The target is a VapC family toxin from a type II toxin-antitoxin system of Cyanophyceae. The site in question is mostly helical, with aromatic and aliphatic side chains alongside several acidic ones, and it takes in a short loop and strand.

Target sequence: MSHKKAYIDSGVLITAFQGIQSASIKAYQILNDENRQFASSRFVQLEVLPKATFNKQQEEIEFYETFFLAVNYWATDLEKIIQNAHEIAGTYGLAAMDALHVAAALQIRPLA

The binder is a nanobody that starts as: EVQLVESGGGLVQAGGSLRLSCVASGITLSSYYVAWYRQPPGNERDWVATIFFARRIYADSVKGRFTVSRDNAKNTLYLQMNSLEPEDTATYYCWDGSNKIWGQGTLVTVSS

Here is the predicted structure of the unmutated complex.
Amino acid sequence: MSHKKAYIDSGVLITAFQGIQSASIKAYQILNDENRQFASSRFVQLEVLPKATFNKQQEEIEFYETFFLAVNYWATDLEKIIQNAHEIAGTYGLAAMDALHVAAALQIRPLA
Amino acid sequence: EVQLVESGGGLVQAGGSLRLSCVASGITLSSYYVAWYRQPPGNERDWVATIFFARRIYADSVKGRFTVSRDNAKNTLYLQMNSLEPEDTATYYCWDGSNKIWGQGTLVTVSS
């Protein structure tokens, strides 16, 4: 019946890939929730893929790219995301990347 | 010792169905990343379907016709193939993405 949209941030993906069992249990639970539909943005891609690429971590790249194939909803209005992130960062004192993720998440589901 | 063994391939008429099985022995199938690939005669190996955590992801060419599933108690990955077409003719391979192990392959031939 209802499907919750979940914006999956880079921390969840990184934690799940690292595979330290106790540290990754919560990340696995989030990714294994059948009632959630995944949302993401190119900002998540920018945060996880270039570093893995520079470090030549092919297994890590494959993990992230497989996740992106499973994404149901993409926050795609990048101009509006950047505009909103500016306001969010100024209001709440967030670092730029955190503000971009918050703005992207709000674009996917403006209100729970 | 450690292996993935596919079975269920064979000759089938167009429009028919087959169910492939991939049984892991010597290891437990990845809890989060298993897939099917296929190699048509004379061509490169193509991705078919993936289970990534609770998500089932399909190549566009097989969406709506193929269903991937797993039975953890039997350590087995399945591919249900319906409405088969001659273009589905290939050797089908099971892939465990976390253990980085391929199966030996099972041949599917779809006759017109």

Residues are numbered sequentially along each chain, not by an antibody scheme. Every structure here is computed, and every verdict on binding is a prediction drawn from the modelled interface, not a measurement. Each mutant is made from, and compared with, the best design so far, called the reference.

## Histidine at 33

What does Y33→H do in the binder's CDR1? It is predicted to be tolerated, and the reference stays. Histidine rests against the target's T66 as tyrosine does, although the neighbouring binder Y32 loses touch with target Y28.

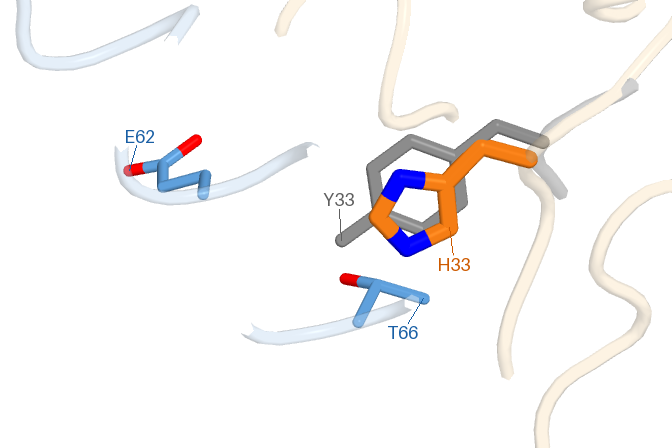
Y33→H near target E62 and T66, with the old side chain gray, the new one orange and target residues blue. Each close-up shows one of several predicted models, with close polar atoms joined by dashes; the text counts only contacts that most of the models share.

## Histidine at 52

How does histidine fare in CDR2, as F52→H? Predicted affinity falls. The phenylalanine lies against target F63, T66 and F67, whereas the mutant cannot be placed reliably. A polar ring may suit this largely hydrophobic patch poorly.

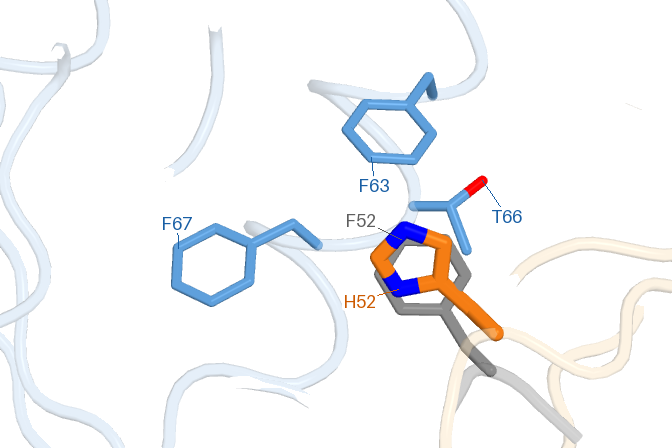
F52→H beside target F63, T66 and F67.

## Positions 33 and 52

What if Y33→R comes with F52→A? Predicted affinity is about unchanged, and neither mutation is kept. Arginine still meets target T66, while alanine only grazes T66, L69 and A70. The binder shifts: its S31 reaches target Y28, and its Y32 and F53 reach T66, but its F53 contact and A54 hydrogen bond with target N32 disappear. The new contacts may offset the missing ring.

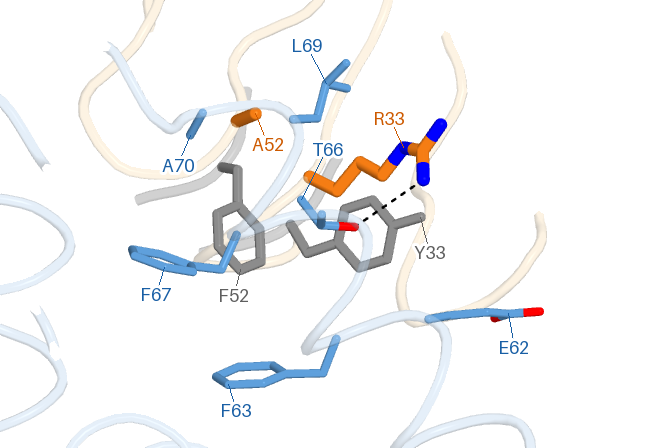
Y33→R and F52→A among target E62, F63, T66, F67, L69 and A70.

## Positions 33, 54 and 55

What follows from combining Y33→G, A54→S and R55→Y? The modelled interface deteriorates sharply. In the reference, binder Y33 touches target T66, A54 meets N32 and E34, and R55 lies on F38 and A70 while hydrogen bonding to the backbone of R36. The mutant has no trustworthy placement, and the loss cannot be assigned to any one mutation.

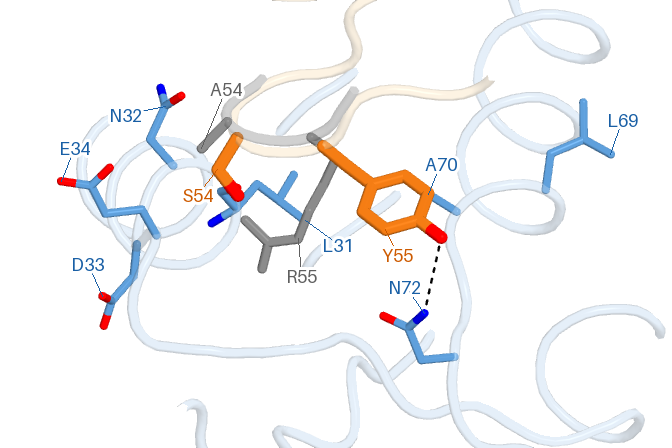
R55→Y and A54→S near target L31 to E34, L69 and A70.

## Positions 33, 57 and 98

How do Y33→K, I57→W and S98→K act together? The set is predicted to be neutral, so the reference stands. Binder K33 keeps the contact with target T66, and W57 covers L69 and A70 as isoleucine does. Binder K98 adds a contact with the target's acidic E59, but Y32 leaves target Y28 and A54 loses its backbone hydrogen bond to N32. Gains and losses may cancel.

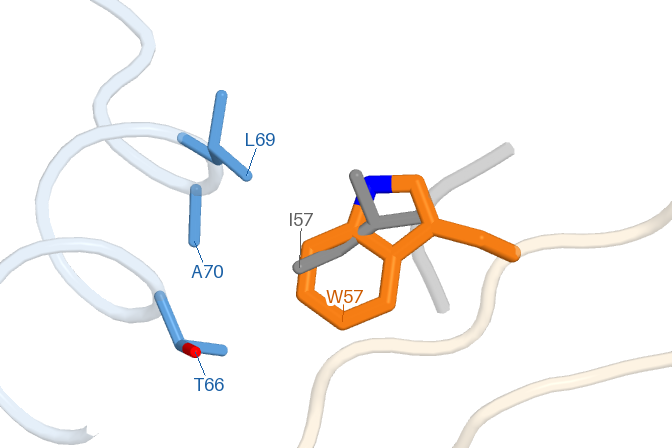
I57→W beside target T66, L69 and A70.

## Phenylalanine at 33

What comes of removing a hydroxyl with Y33→F? The modelled interface improves, and this mutant becomes the reference. The ring keeps target T66 and now also lies against E62. Phenylalanine may settle more easily along the nonpolar parts of these side chains with no hydroxyl to accommodate.

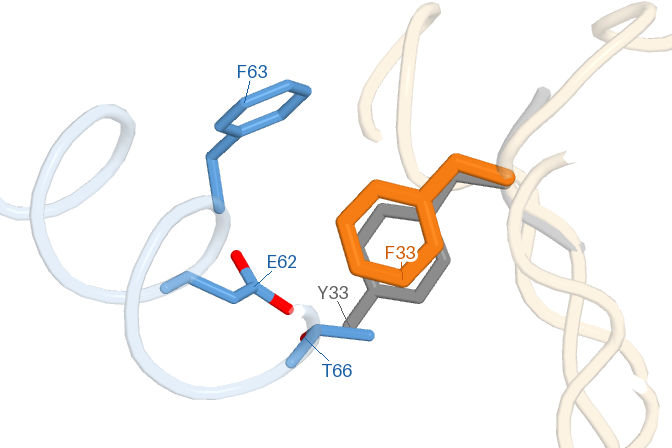
Y33→F with target E62, F63 and T66.

## Phenylalanine at 55

What about another phenylalanine, through R55→F? Predicted affinity drops steeply. Both side chains touch target F38 and A70, so the contacts do not explain the result. Arginine's charge or flexibility may matter, though its earlier hydrogen bond to target R36 is not evident in this reference.

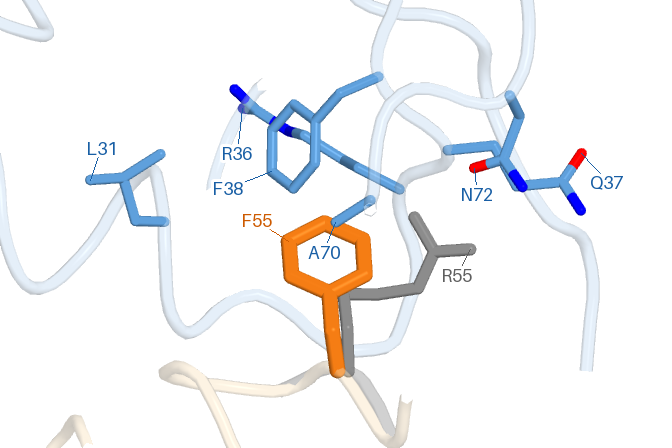
R55→F near target R36, Q37, F38 and A70.

## Positions 32 and 57

Where do Y32→K and I57→F take the design? The pair is predicted to weaken binding. Lysine keeps target Y28 and hydrogen bonds to the backbone of A16, but gives up tyrosine's contact with F63. Binder F57 adds target T66 to L69 and A70, while binder R55 loses A70. Lost aromatic packing could outweigh the additions, but neither mutation is tested alone.

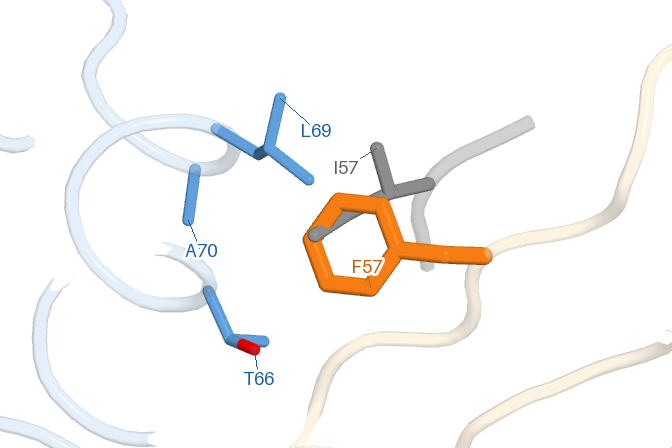
I57→F alongside target T66, L69 and A70.

## Leucine at 55

How does an aliphatic side chain do, with R55→L? It is predicted to be severely damaging. Arginine rests on target F38 and A70, while the leucine mutant finds no dependable binding arrangement. Taken with R55→F, this suggests that hydrophobic bulk cannot replace a long, positively charged hydrogen bond donor here.

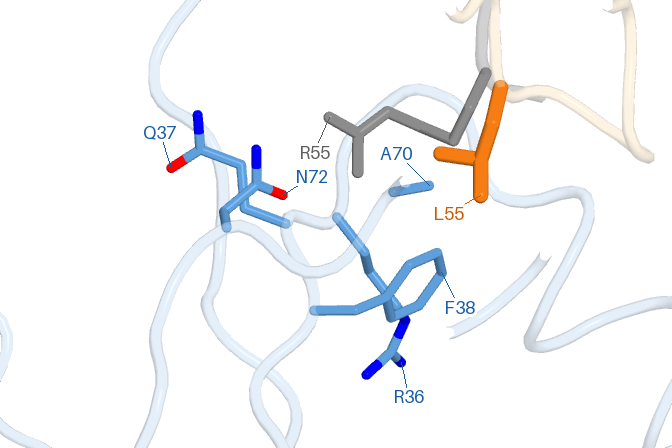
R55→L with target R36, Q37, F38, A70 and N72.

## Valine at 53

What is the effect of F53→V in CDR2? Predicted affinity decreases greatly. Phenylalanine spans target Y28, L31, N32 and F63, and with valine the binder's position becomes uncertain. A short, branched side chain probably cannot bridge these two helical stretches.

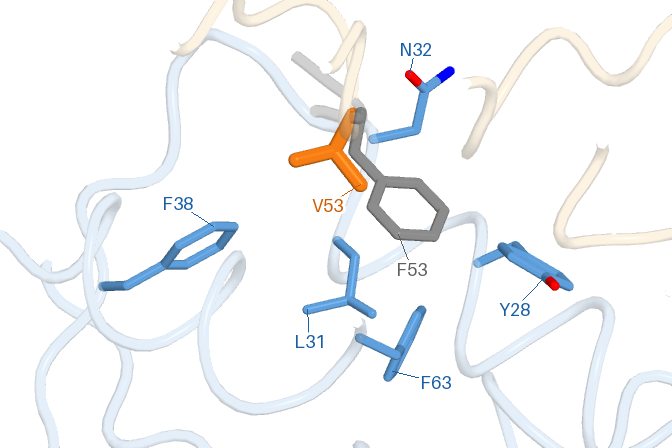
F53→V amid target Y28, L31, N32, F38 and F63.

## Leucine at 52

And next door, what does F52→L do? The modelled interface deteriorates. Leucine reaches the same target F63, T66 and F67, while binder T50 gains T66 and binder R55 loses A70. Such similar contacts explain little, but in this orientation a flat, nonpolar ring may fit the target's phenylalanines more closely.

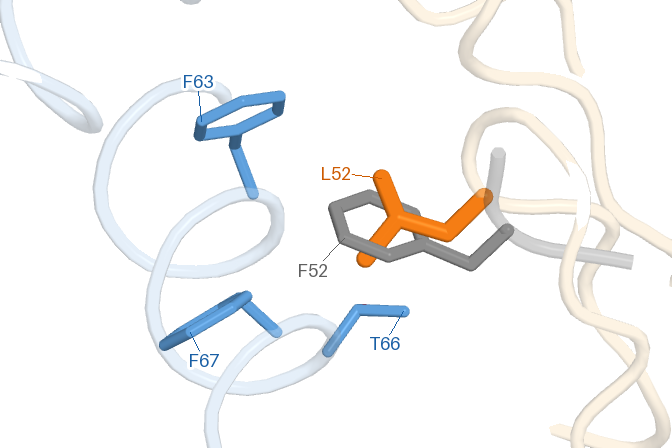
F52→L next to target F63, T66 and F67.

## Positions 53 and 100

What happens when F53→Y joins K100→N in CDR3? Predicted affinity rises, and both mutations enter the reference. Tyrosine preserves the ring's contacts with target Y28, L31, N32 and F63. Asparagine stays against target E59, trading lysine's salt bridge with E62 for a hydrogen bond to E59, and binder R55 slips off target A70. Either mutation, or both, could supply the gain.

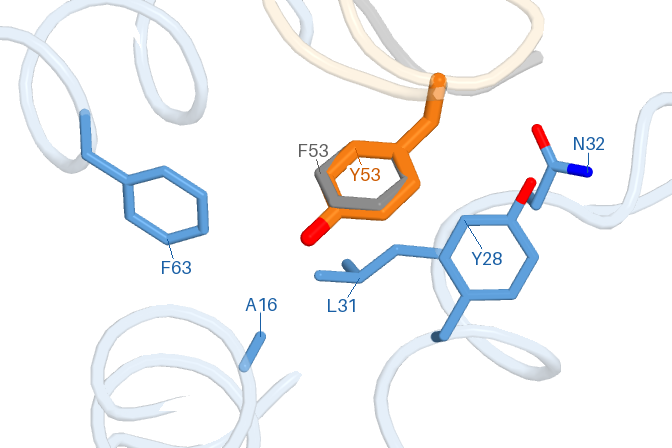
F53→Y among target A16, Y28, L31, N32 and F63.

## Leucine at 97

What does adding a side chain through G97→L bring? It is predicted to be advantageous and is carried forward. Glycine makes no lasting contact, whereas leucine reaches target E59 and F63. The binder's framework Y37 also gains a hydrogen bond to target E62, although its Y32 loses Y28. Leucine plausibly fills unused space between CDR3 and the helix.

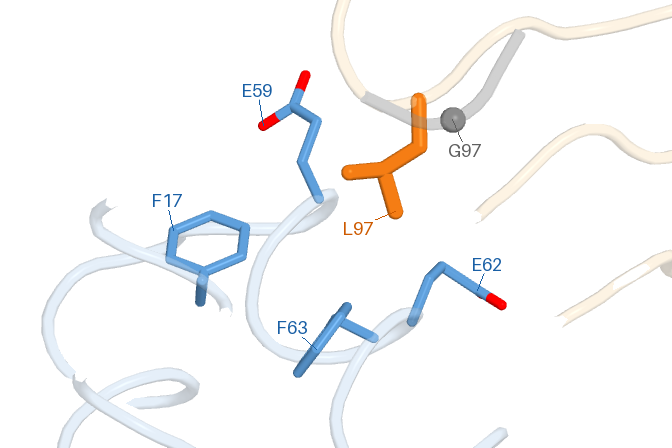
G97→L near target F17, E59, E62 and F63.

## Positions 32, 54 and 57

How does the design respond to Y32→H, A54→L and I57→L? Predicted affinity falls a long way. Where tyrosine sits against target F63, histidine only brushes it and Y28. Binder L54 still touches target N32 and E34 but lacks the backbone hydrogen bond to N32, and L57 keeps A70 but loses L69. Each position gives something up, so the losses may add together.

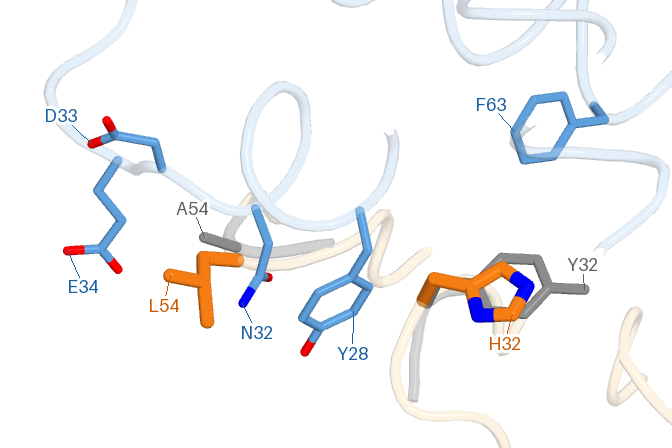
A54→L and Y32→H with target Y28, N32, D33, E34 and F63.

## Positions 30, 54 and 100

What results from S30→G, A54→S and N100→K? Together they are predicted to strengthen binding, making a new reference. Binder position 30 has no stable target contact before or after. S54 retains alanine's contacts with target N32 and E34, including the backbone hydrogen bond, and the restored lysine forms a salt bridge with target E59 in place of asparagine's hydrogen bond.

Elsewhere in the binder, Y32 regains target Y28, W95 switches from packing against E62 to hydrogen bonding with it, and L97 leaves F63. Better pairing with the glutamates is a possible cause, but no mutation is isolated.

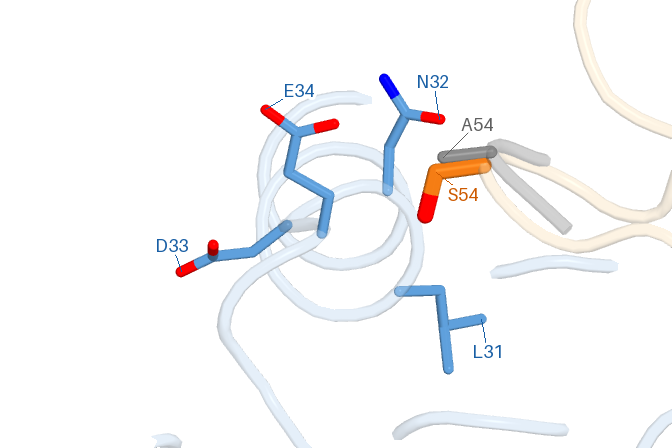
A54→S beside target L31, N32, D33 and E34.

## Serine at 95

What does W95→S mean for CDR3? It is predicted to weaken binding greatly. Tryptophan lies against target E59 and hydrogen bonds to E62, while serine holds neither. Binder L97 also loses its contacts with both glutamates, which suggests that the large ring supports the loop as well as touching the target.

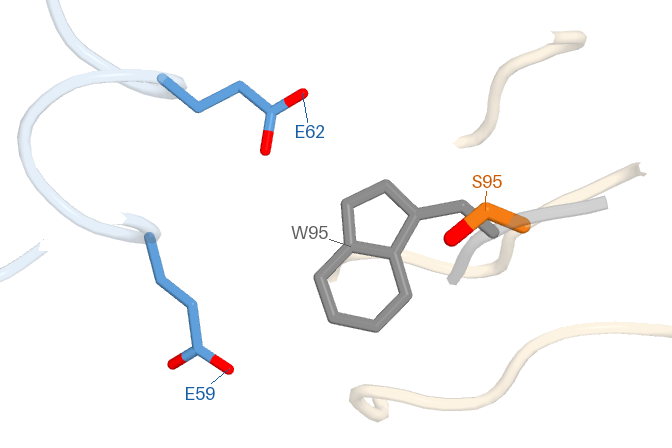
W95→S with target E59 and E62.

## Leucine at 53

How does Y53→L compare with the reference? The modelled interface deteriorates badly. Leucine keeps target Y28, L31 and N32 but misses F63. Binder F33 loses that same F63, S54 loses its packing against target N32, and the K100 salt bridge breaks. As with valine, the likely lesson is that an aromatic ring here holds the wider interface in place.

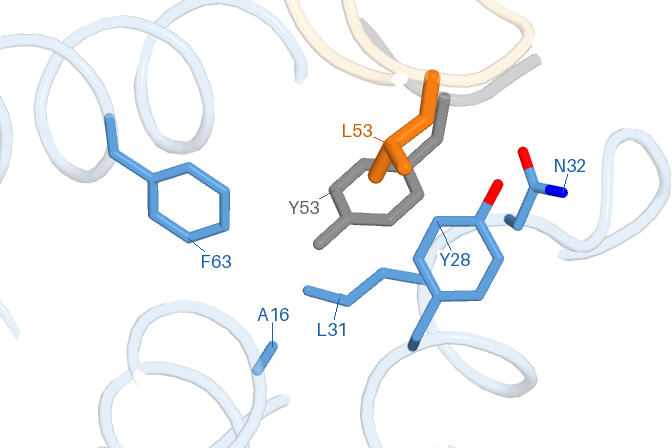
Y53→L amid target A16, Y28, L31, N32 and F63.

## The resulting design

The best design carries S30→G, Y33→F, F53→Y, A54→S and G97→L, with position 100 back at lysine. Its modelled interface is far better than the starting one and is predicted with confidence.

Its sequence is: EVQLVESGGGLVQAGGSLRLSCVASGITLGSYFVAWYRQPPGNERDWVATIFYSRRIYADSVKGRFTVSRDNAKNTLYLQMNSLEPEDTATYYCWDLSNKIWGQGTLVTVSS

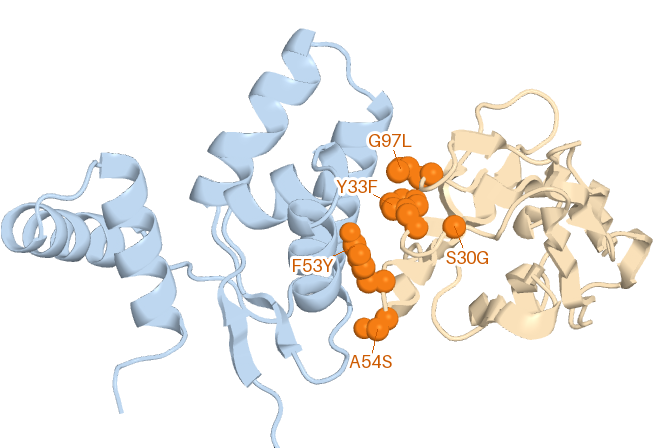
The whole final complex, with the target pale blue, the binder pale orange and side chains that differ from the start as orange spheres.

The predictions favor a binder that gathers aromatic rings around the target's F63, here Y32, F33, F52 and Y53. Beside them they favor a small residue at binder position 54, keeping the backbone hydrogen bond to target N32, and arginine at 55, which in the final model meets target F38 and the backbone of R36. The binder's hydrophobic I57 and framework W47 cover target L69.

At the target's E59 and E62, the predictions favor both packing and polar partners: tryptophan at binder position 95 and leucine at 97, accompanied by a hydrogen bond from Y37 and a salt bridge from K100.

They disfavor valine or leucine at binder position 53, hydrophobic replacements for R55, and shrinking W95 to serine. Histidine or leucine at 52 costs less, and alanine there is tolerated in a shifted complex that also carries Y33→R. Replacing Y32 or enlarging residue 54 to leucine also looks risky, though that evidence comes only from combined mutations.